# Notebook: a nanobody against a KTSC domain-containing protein

## The target and its site

The target is a KTSC domain-containing protein from Photobacterium; the chain used here may be only one domain of it. The binder is a nanobody, a single antibody domain that reaches its target mainly through three loops, CDR1, CDR2 and CDR3. Both chains are numbered sequentially from their first residue.

Target sequence: MIDWVIVSSDLIKKIGHDVTNDCLYIDFSQRDEYEVYANVSLYAFYHFSLATSIDEYYQQVIRSSYSLKH

Starting design: QVQLAETGGGLVQPGGARTLSCAASESIFKFLLLGWYRQAPGKPRELVAEIFIVGITNYGDSLKGRFTISRDNAANTVNLQMNNLAPEDTALYYCNARGIRGGIAYIYWGQGTQVTVSS

Folding the sequences together gives this model.
């Protein structure tokens, strides 16, 4: 089961975490397909979902620190 | 409507110590992340310390182990112990509380408490 959090962002509508597989899901405002990142702990998910700038965290941390699975 | 009340600011001598405390007015949100930020005149607001509900902590790079954050989950309070204070620590210190309720992220800020370290 994916736990979704709606975030305040122009780029991203919501982010989700699948605790069973440690996968991060990103649902973008202007795209129909999710990005899925591997090996994202629940802590990393909370750090992202609660960031003061969701868009900056995505660009500078998520994209550079984790492997895109899908 | 969550209110954050900071206490413990004031004037302190160099080398001195001070404890800041912040209490949330409501416990209906699970605050996953509590923290302290500071802003000196003419500088951007920077992270001082943050603590997750499970006790994991992060500290700002400039603090060199002089500050310790703790939280009391039953009381919805967060404390910042500051040791060996220097004039560069002079700033307005803000309490911050962040949580998720009903799948929505919420972020709350206090009004700030001034800490002034005399030169």
């Amino acid at each position: 089961m994916i736990d979704w959090v709606i975030v305040s962002s122009d780029l991203i509508k919501k982010i989700g975490h699948d605790v069973t597989n440690d996968c991060l899901y990103i649902d973008f405002s202007q795209r129909d397909e999710y990005e899925v990142y591997a090996n994202v702990s629940l802590y990393a998910f909370y750090h992202f979902s609660l960031a003061t700038s969701i868009d900056e965290y995505y660009q500078q941390v998520i994209r550079s620190s984790y492997s895109l699975k899908h | 409507q969550v209110q954050l009340a900071e206490t413990g600011g004031g004037l302190v001598q160099p080398g001195g110590a001070r404890t800041l405390s912040c209490a949330a007015s409501e416990s209906i949100f699970k605050f996953l992340l509590l923290g302290w930020y500071r802003q000196a005149p003419g500088k951007p607001r920077e992270l001082v310390a943050e603590i997750f509900i499970v006790g994991i902590t992060n500290y700002g790079d400039s603090l060199k182990g002089r500050f310790t954050i703790s939280r009391d989950n039953a009381a919805n309070t967060v404390n910042l112990q500051m040791n060996n204070l220097a004039p560069e620590d002079t700033a307005l210190y803000y309490c911050n509380a962040r949580g998720i309720r009903g799948g929505i992220a919420y972020i709350y800020w206090g009004q700030g408490t001034q800490v002034t370290v005399s030169s």

The structures and outcomes here are computed, not measured: each effect comes from comparing the interface scores that a structure prediction model gives before and after an edit. Whether any of these designs binds in reality is unknown.

The site on the target combines a helical face (Y43, Y46, H47, S49, L50), a strand (W4, V5, I6) and a loop (A51, T52). It is largely greasy and aromatic, with a few polar groups. The starting design, which is the first baseline, has no reliably predicted placement on the target, so its own contacts cannot be described.

## CDR3 and CDR1 around L50

The first mutant carries A105V, in CDR3. Its predicted affinity rises above that of the start, and it becomes the baseline. The model now places the complex with confidence, and V105 rests against the target's L50. Valine is larger than alanine and just as nonpolar, so it probably offers L50 a better greasy partner.

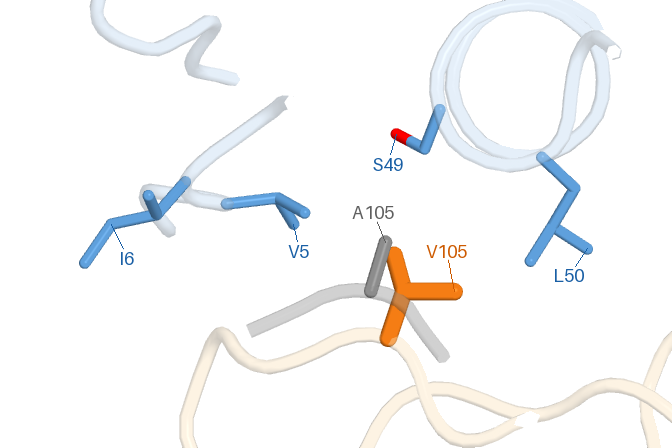
Close-up of A105V, with the old side chain in gray, the new one in orange and the target's V5, I6, S49 and L50 in blue. Only one of the repeated predictions is pictured each time, with dashes for its possible hydrogen bonds; the text follows the consensus of the predictions, so the two can differ.

The next mutant carries L33E, in CDR1. It scores far below the baseline, which stays as it was. In the baseline, L33 lies against the target's L50; with E33 the model no longer settles on a placement. The likely reason is charge: glutamate is a poor partner for a leucine side chain.

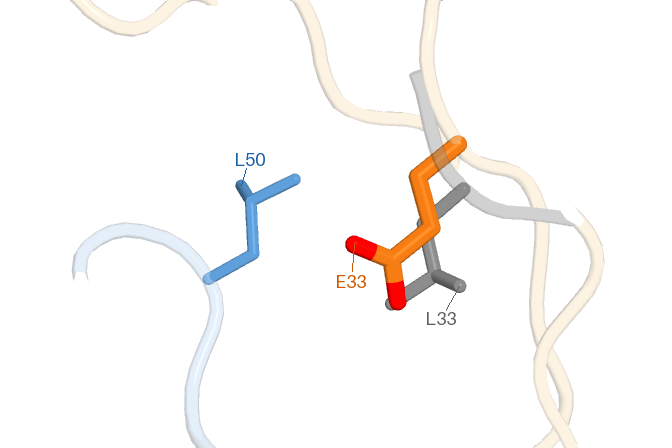
Close-up of L33E beside the target's L50.

## CDR2 at position 52, CDR3 at position 100

F52M changes a CDR2 residue. Computed binding is about level with the baseline, and the edit is not carried forward. F52 touches the target's Y43 and H47; M52 touches Y43 and Y46 instead, while the binder's E50 gains an H-bond to H47. Methionine is also large and nonpolar, which may be why the exchange comes out even.

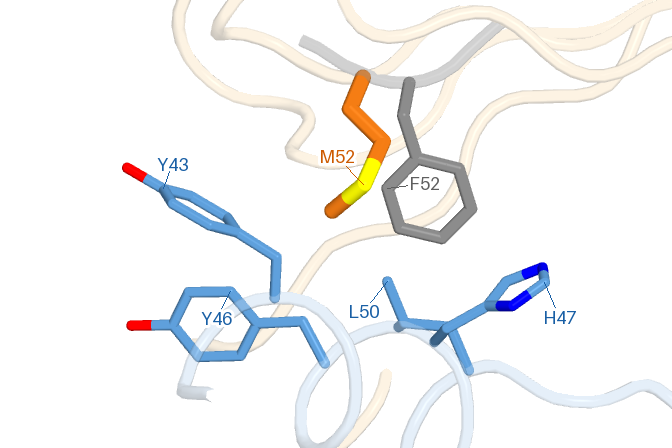
Close-up of F52M with the target's Y43, Y46, H47 and L50.

I100L is an edit in CDR3. This mutant is predicted to diminish binding severely, so the baseline holds. I100 sits among the target's V5, Y46 and L50, and with L100 the confident placement is lost. Leucine has the same atoms as isoleucine but branches differently, which suggests that side-chain shape matters here as well as greasiness.

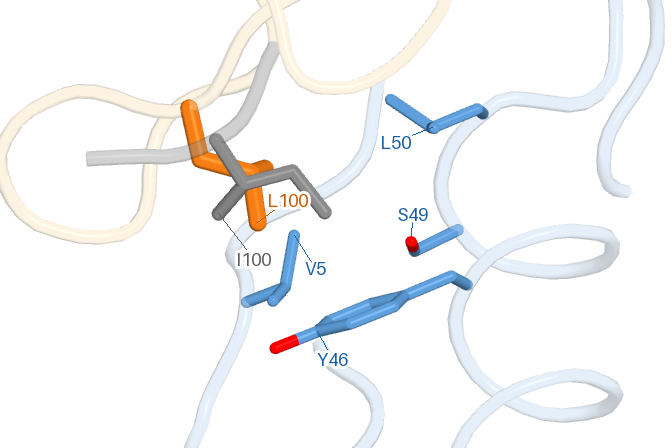
Close-up of I100L with the target's V5, Y46, S49 and L50.

The following mutant pairs F52I in CDR2 with I100F in CDR3. Its predicted affinity falls far below the baseline, which remains in place. Neither new residue has a dependable contact to report, because the complex is no longer placed with confidence. Phenylalanine is bulkier than isoleucine and may not fit at position 100, but the two edits came together and the loss cannot be assigned to either.

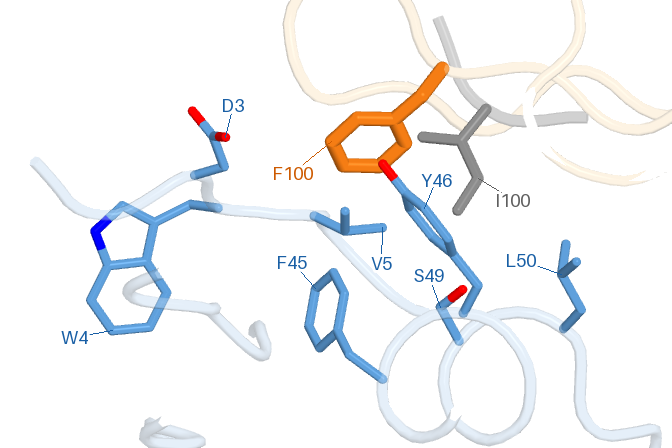
Close-up of I100F with the target's D3, W4, V5, F45, Y46, S49 and L50.

## CDR2 over Y43

Two CDR2 edits, F52L and V54N, come together in the next mutant. It scores above the baseline and replaces it. L52 keeps the contact with the target's Y43 but gives up H47, which the binder's E50 now reaches through an H-bond. N54 stays against Y43, as V54 did, and I53 joins them there. In exchange, I56 leaves Y43 and I100 leaves Y46. The smaller L52 may make room for this rearrangement, though the pair does not show which edit matters more.

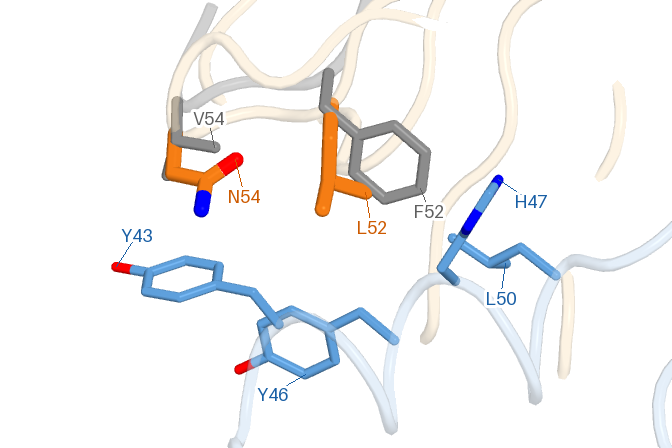
Close-up of F52L and V54N with the target's Y43, Y46, H47 and L50.

N54E then alters one of those new residues. Computed binding goes down sharply, and N54 stays in the baseline. E54 still lies against the target's Y43, so the listed contact does not explain the drop. Glutamate is longer than asparagine and carries a negative charge, which may be costly at this spot.

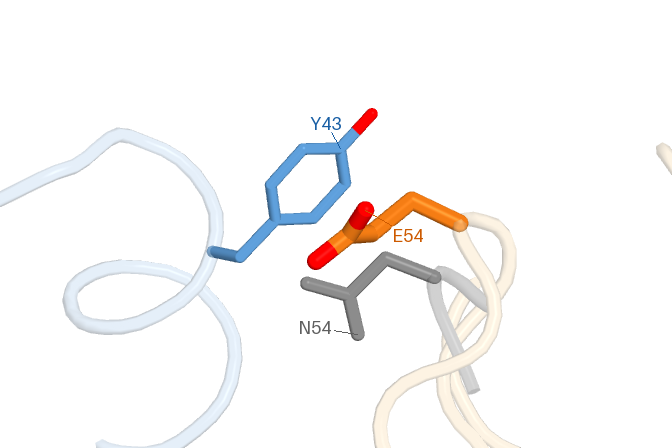
Close-up of N54E beside the target's Y43.

## Along CDR3, from position 98 to 103

G103F puts a large aromatic side chain where CDR3 has none. The mutant scores far below the baseline and is set aside. G103 pairs with the target's I6 through a backbone-to-backbone H-bond. F103 keeps that bond and adds contacts with W4 and I6, so the contacts alone would suggest a gain. A plausible cost is crowding from the added bulk.

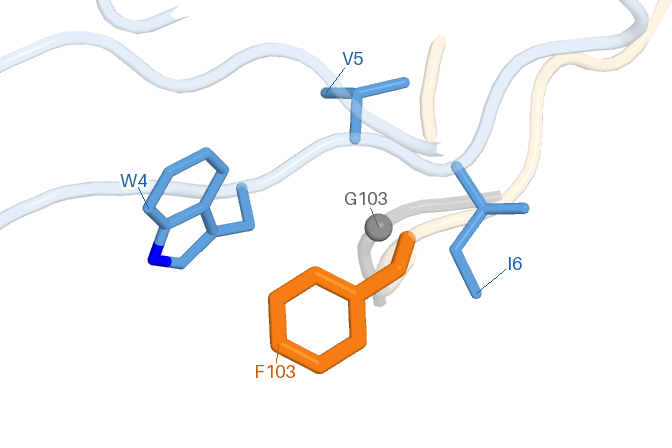
Close-up of G103F with the target's W4, V5 and I6.

G99T is another CDR3 edit that replaces a glycine. It is predicted to boost binding by a large margin, and T99 enters the baseline. The contacts say little about why: G99 only grazes the target's L50, and so does T99. Glycine is the most flexible residue in a backbone, so threonine may help by steadying the loop, but that is a guess.

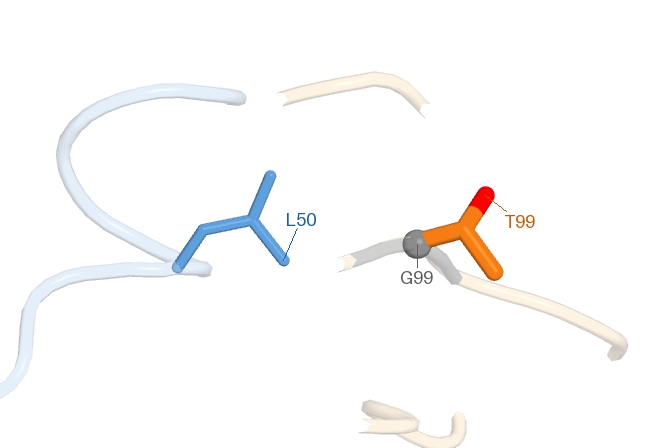
Close-up of G99T beside the target's L50.

I100Y returns to position 100, where isoleucine now lies against the target's V5 and L50. Predicted affinity drops a long way, and the baseline is kept. With Y100 the complex has no trustworthy placement. Tyrosine is much larger and carries a polar hydroxyl, so it probably suits this greasy spot poorly.

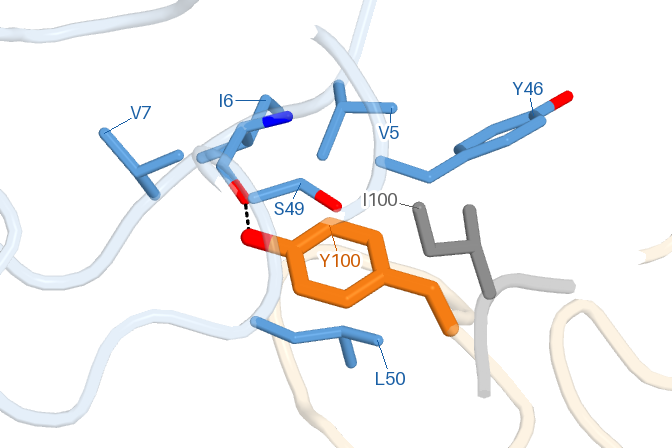
Close-up of I100Y with the target's V5, I6, V7, Y46, S49 and L50.

R98S shortens a side chain near the start of CDR3. The mutant is predicted to bind far more weakly than the baseline, which does not change. The side chain of R98 forms H-bonds to the backbone of the target's L50 and to T52, and also lies along L50. S98 holds no lasting contact with the target, and the whole predicted pose shifts. Serine is short and uncharged, so it likely cannot replace what arginine does here.

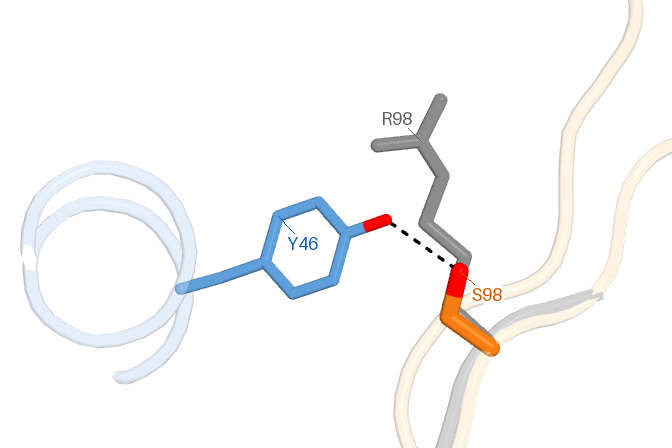
Close-up of R98S near the target's Y46, with the old binder laid onto the new pose.

## CDR1 at position 32, with CDR2 and CDR3

L32E in CDR1 and V105I in CDR3 form the next mutant. Computed binding falls steeply, and neither edit is kept. L32 touches the target's Y46 and L50, whereas E32 keeps only Y46. I105 holds L50 and adds V5. Elsewhere, I53 and I100 gain Y46, while L52 loses Y43 and R98 loses its H-bond to T52. A charge in place of a greasy side chain near L50 is a likely contributor, but the pair leaves the effect of V105I unknown.

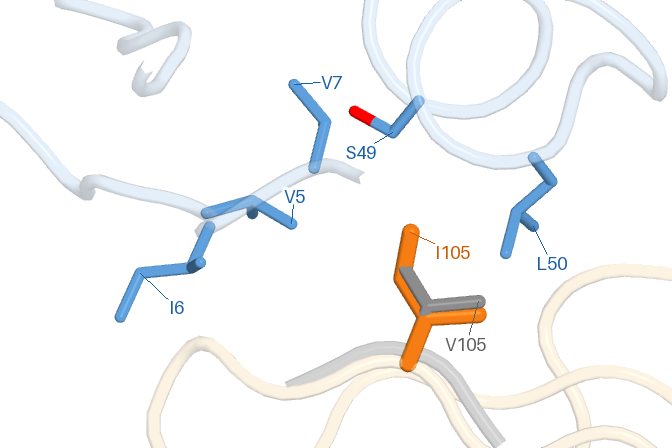
Close-up of V105I with the target's V5, I6, V7, S49 and L50.

L32F changes the same CDR1 position alone. It scores well below the baseline, and L32 remains. The contacts with the target's Y46 and L50 can no longer be traced, since the model finds no firm placement. Phenylalanine is nonpolar too, so greasiness is not the issue; its larger, rigid ring may simply not fit.

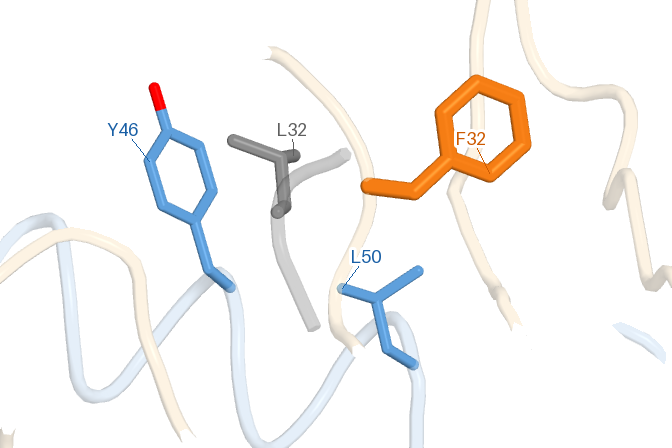
Close-up of L32F with the target's Y46 and L50, the mutant laid onto the earlier design's pose.

N54V puts valine back at position 54 in CDR2, now beside L52 and T99. The mutant's predicted affinity is far lower, and the baseline keeps N54. V54 still touches the target's Y43, but the neighboring L52 and I53 both lose it. Valine lacks asparagine's polar group, which may help hold this loop in place.

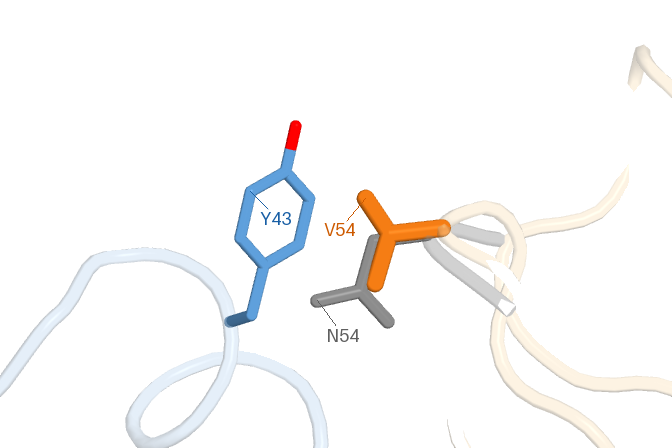
Close-up of N54V beside the target's Y43.

I100P places proline in CDR3. It is predicted to diminish binding greatly, and I100 stays. The contacts with the target's V5 and L50 disappear along with any confident placement. Proline's ring restricts the backbone, so it may bend the loop away from the shape that isoleucine allows.

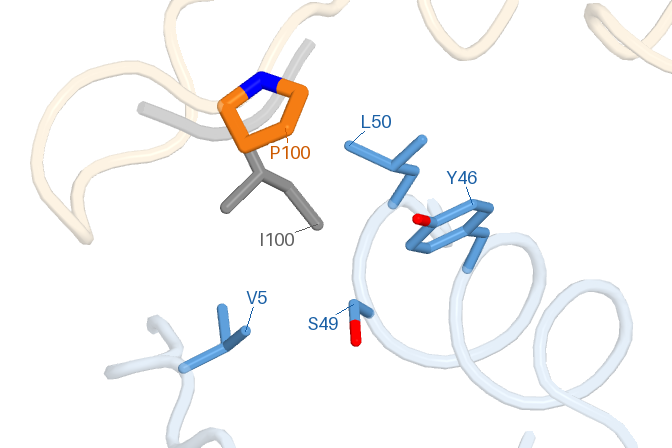
Close-up of I100P with the target's V5, Y46, S49 and L50, the mutant laid onto the earlier design's pose.

L32M in CDR1 and N54R in CDR2 arrive together. The double mutant scores far below the baseline, which stands. M32 keeps both of leucine's contacts, with the target's Y46 and L50. R54 stays on Y43 and even gains an H-bond to it, while V105 loses L50. That loss may contribute, but the contacts do not fully account for the drop, and neither edit can be singled out.

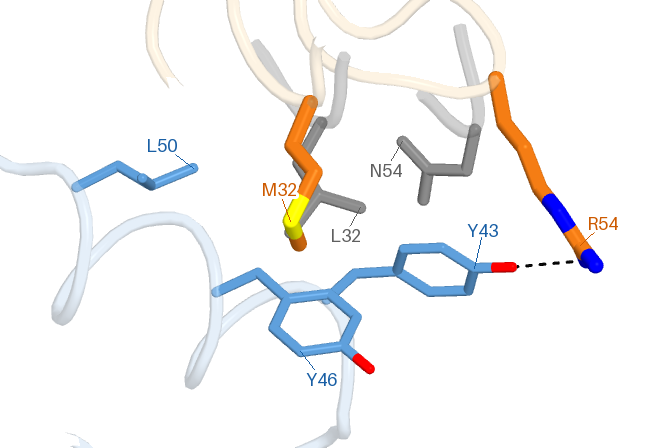
Close-up of L32M and N54R with the target's Y43, Y46 and L50.

## The whole interface

The best design overall is the baseline that took in A105V, then F52L with V54N, then G99T. It is predicted to bind far better than the start, in a confidently modelled complex.

Best design: QVQLAETGGGLVQPGGARTLSCAASESIFKFLLLGWYRQAPGKPRELVAEILINGITNYGDSLKGRFTISRDNAANTVNLQMNNLAPEDTALYYCNARTIRGGIVYIYWGQGTQVTVSS

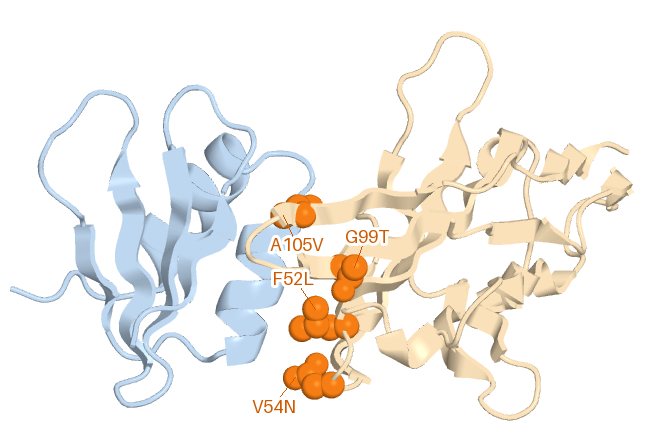
The whole complex, with the target in pale blue, the binder in pale orange and the side chains that differ from the start as orange spheres.

## What this target wants from a binder

The predictions favor a greasy center around the target's L50. L32, L33, I100 and V105 all meet it, and I100 also reaches V5. Position 100 is the strictest: leucine, tyrosine and proline each fail there alone, and phenylalanine fails in a pair. At 105, valine is favored over alanine, while isoleucine remains unresolved. Glutamate fails alone at 33, and at 32 in a pair; phenylalanine fails alone at 32.

Over Y43, the predictions favor L52, I53 and N54. Position 52 tolerates some change, since methionine matches phenylalanine, and leucine's own share is not isolated. At 54, asparagine is favored over both valine and glutamate, and arginine fails in a pair, so touching Y43 is not enough.

Polar anchors frame this center. R98 bonds to L50's backbone and to T52, and losing it is costly. E50 bonds to H47 and Y37 to T52, though neither was varied. Along the strand, I104 lies on I6, and G103 pairs with I6 through its backbone, where a bulky phenylalanine is best avoided. Threonine at 99 is strongly favored over glycine, for reasons the contacts do not show.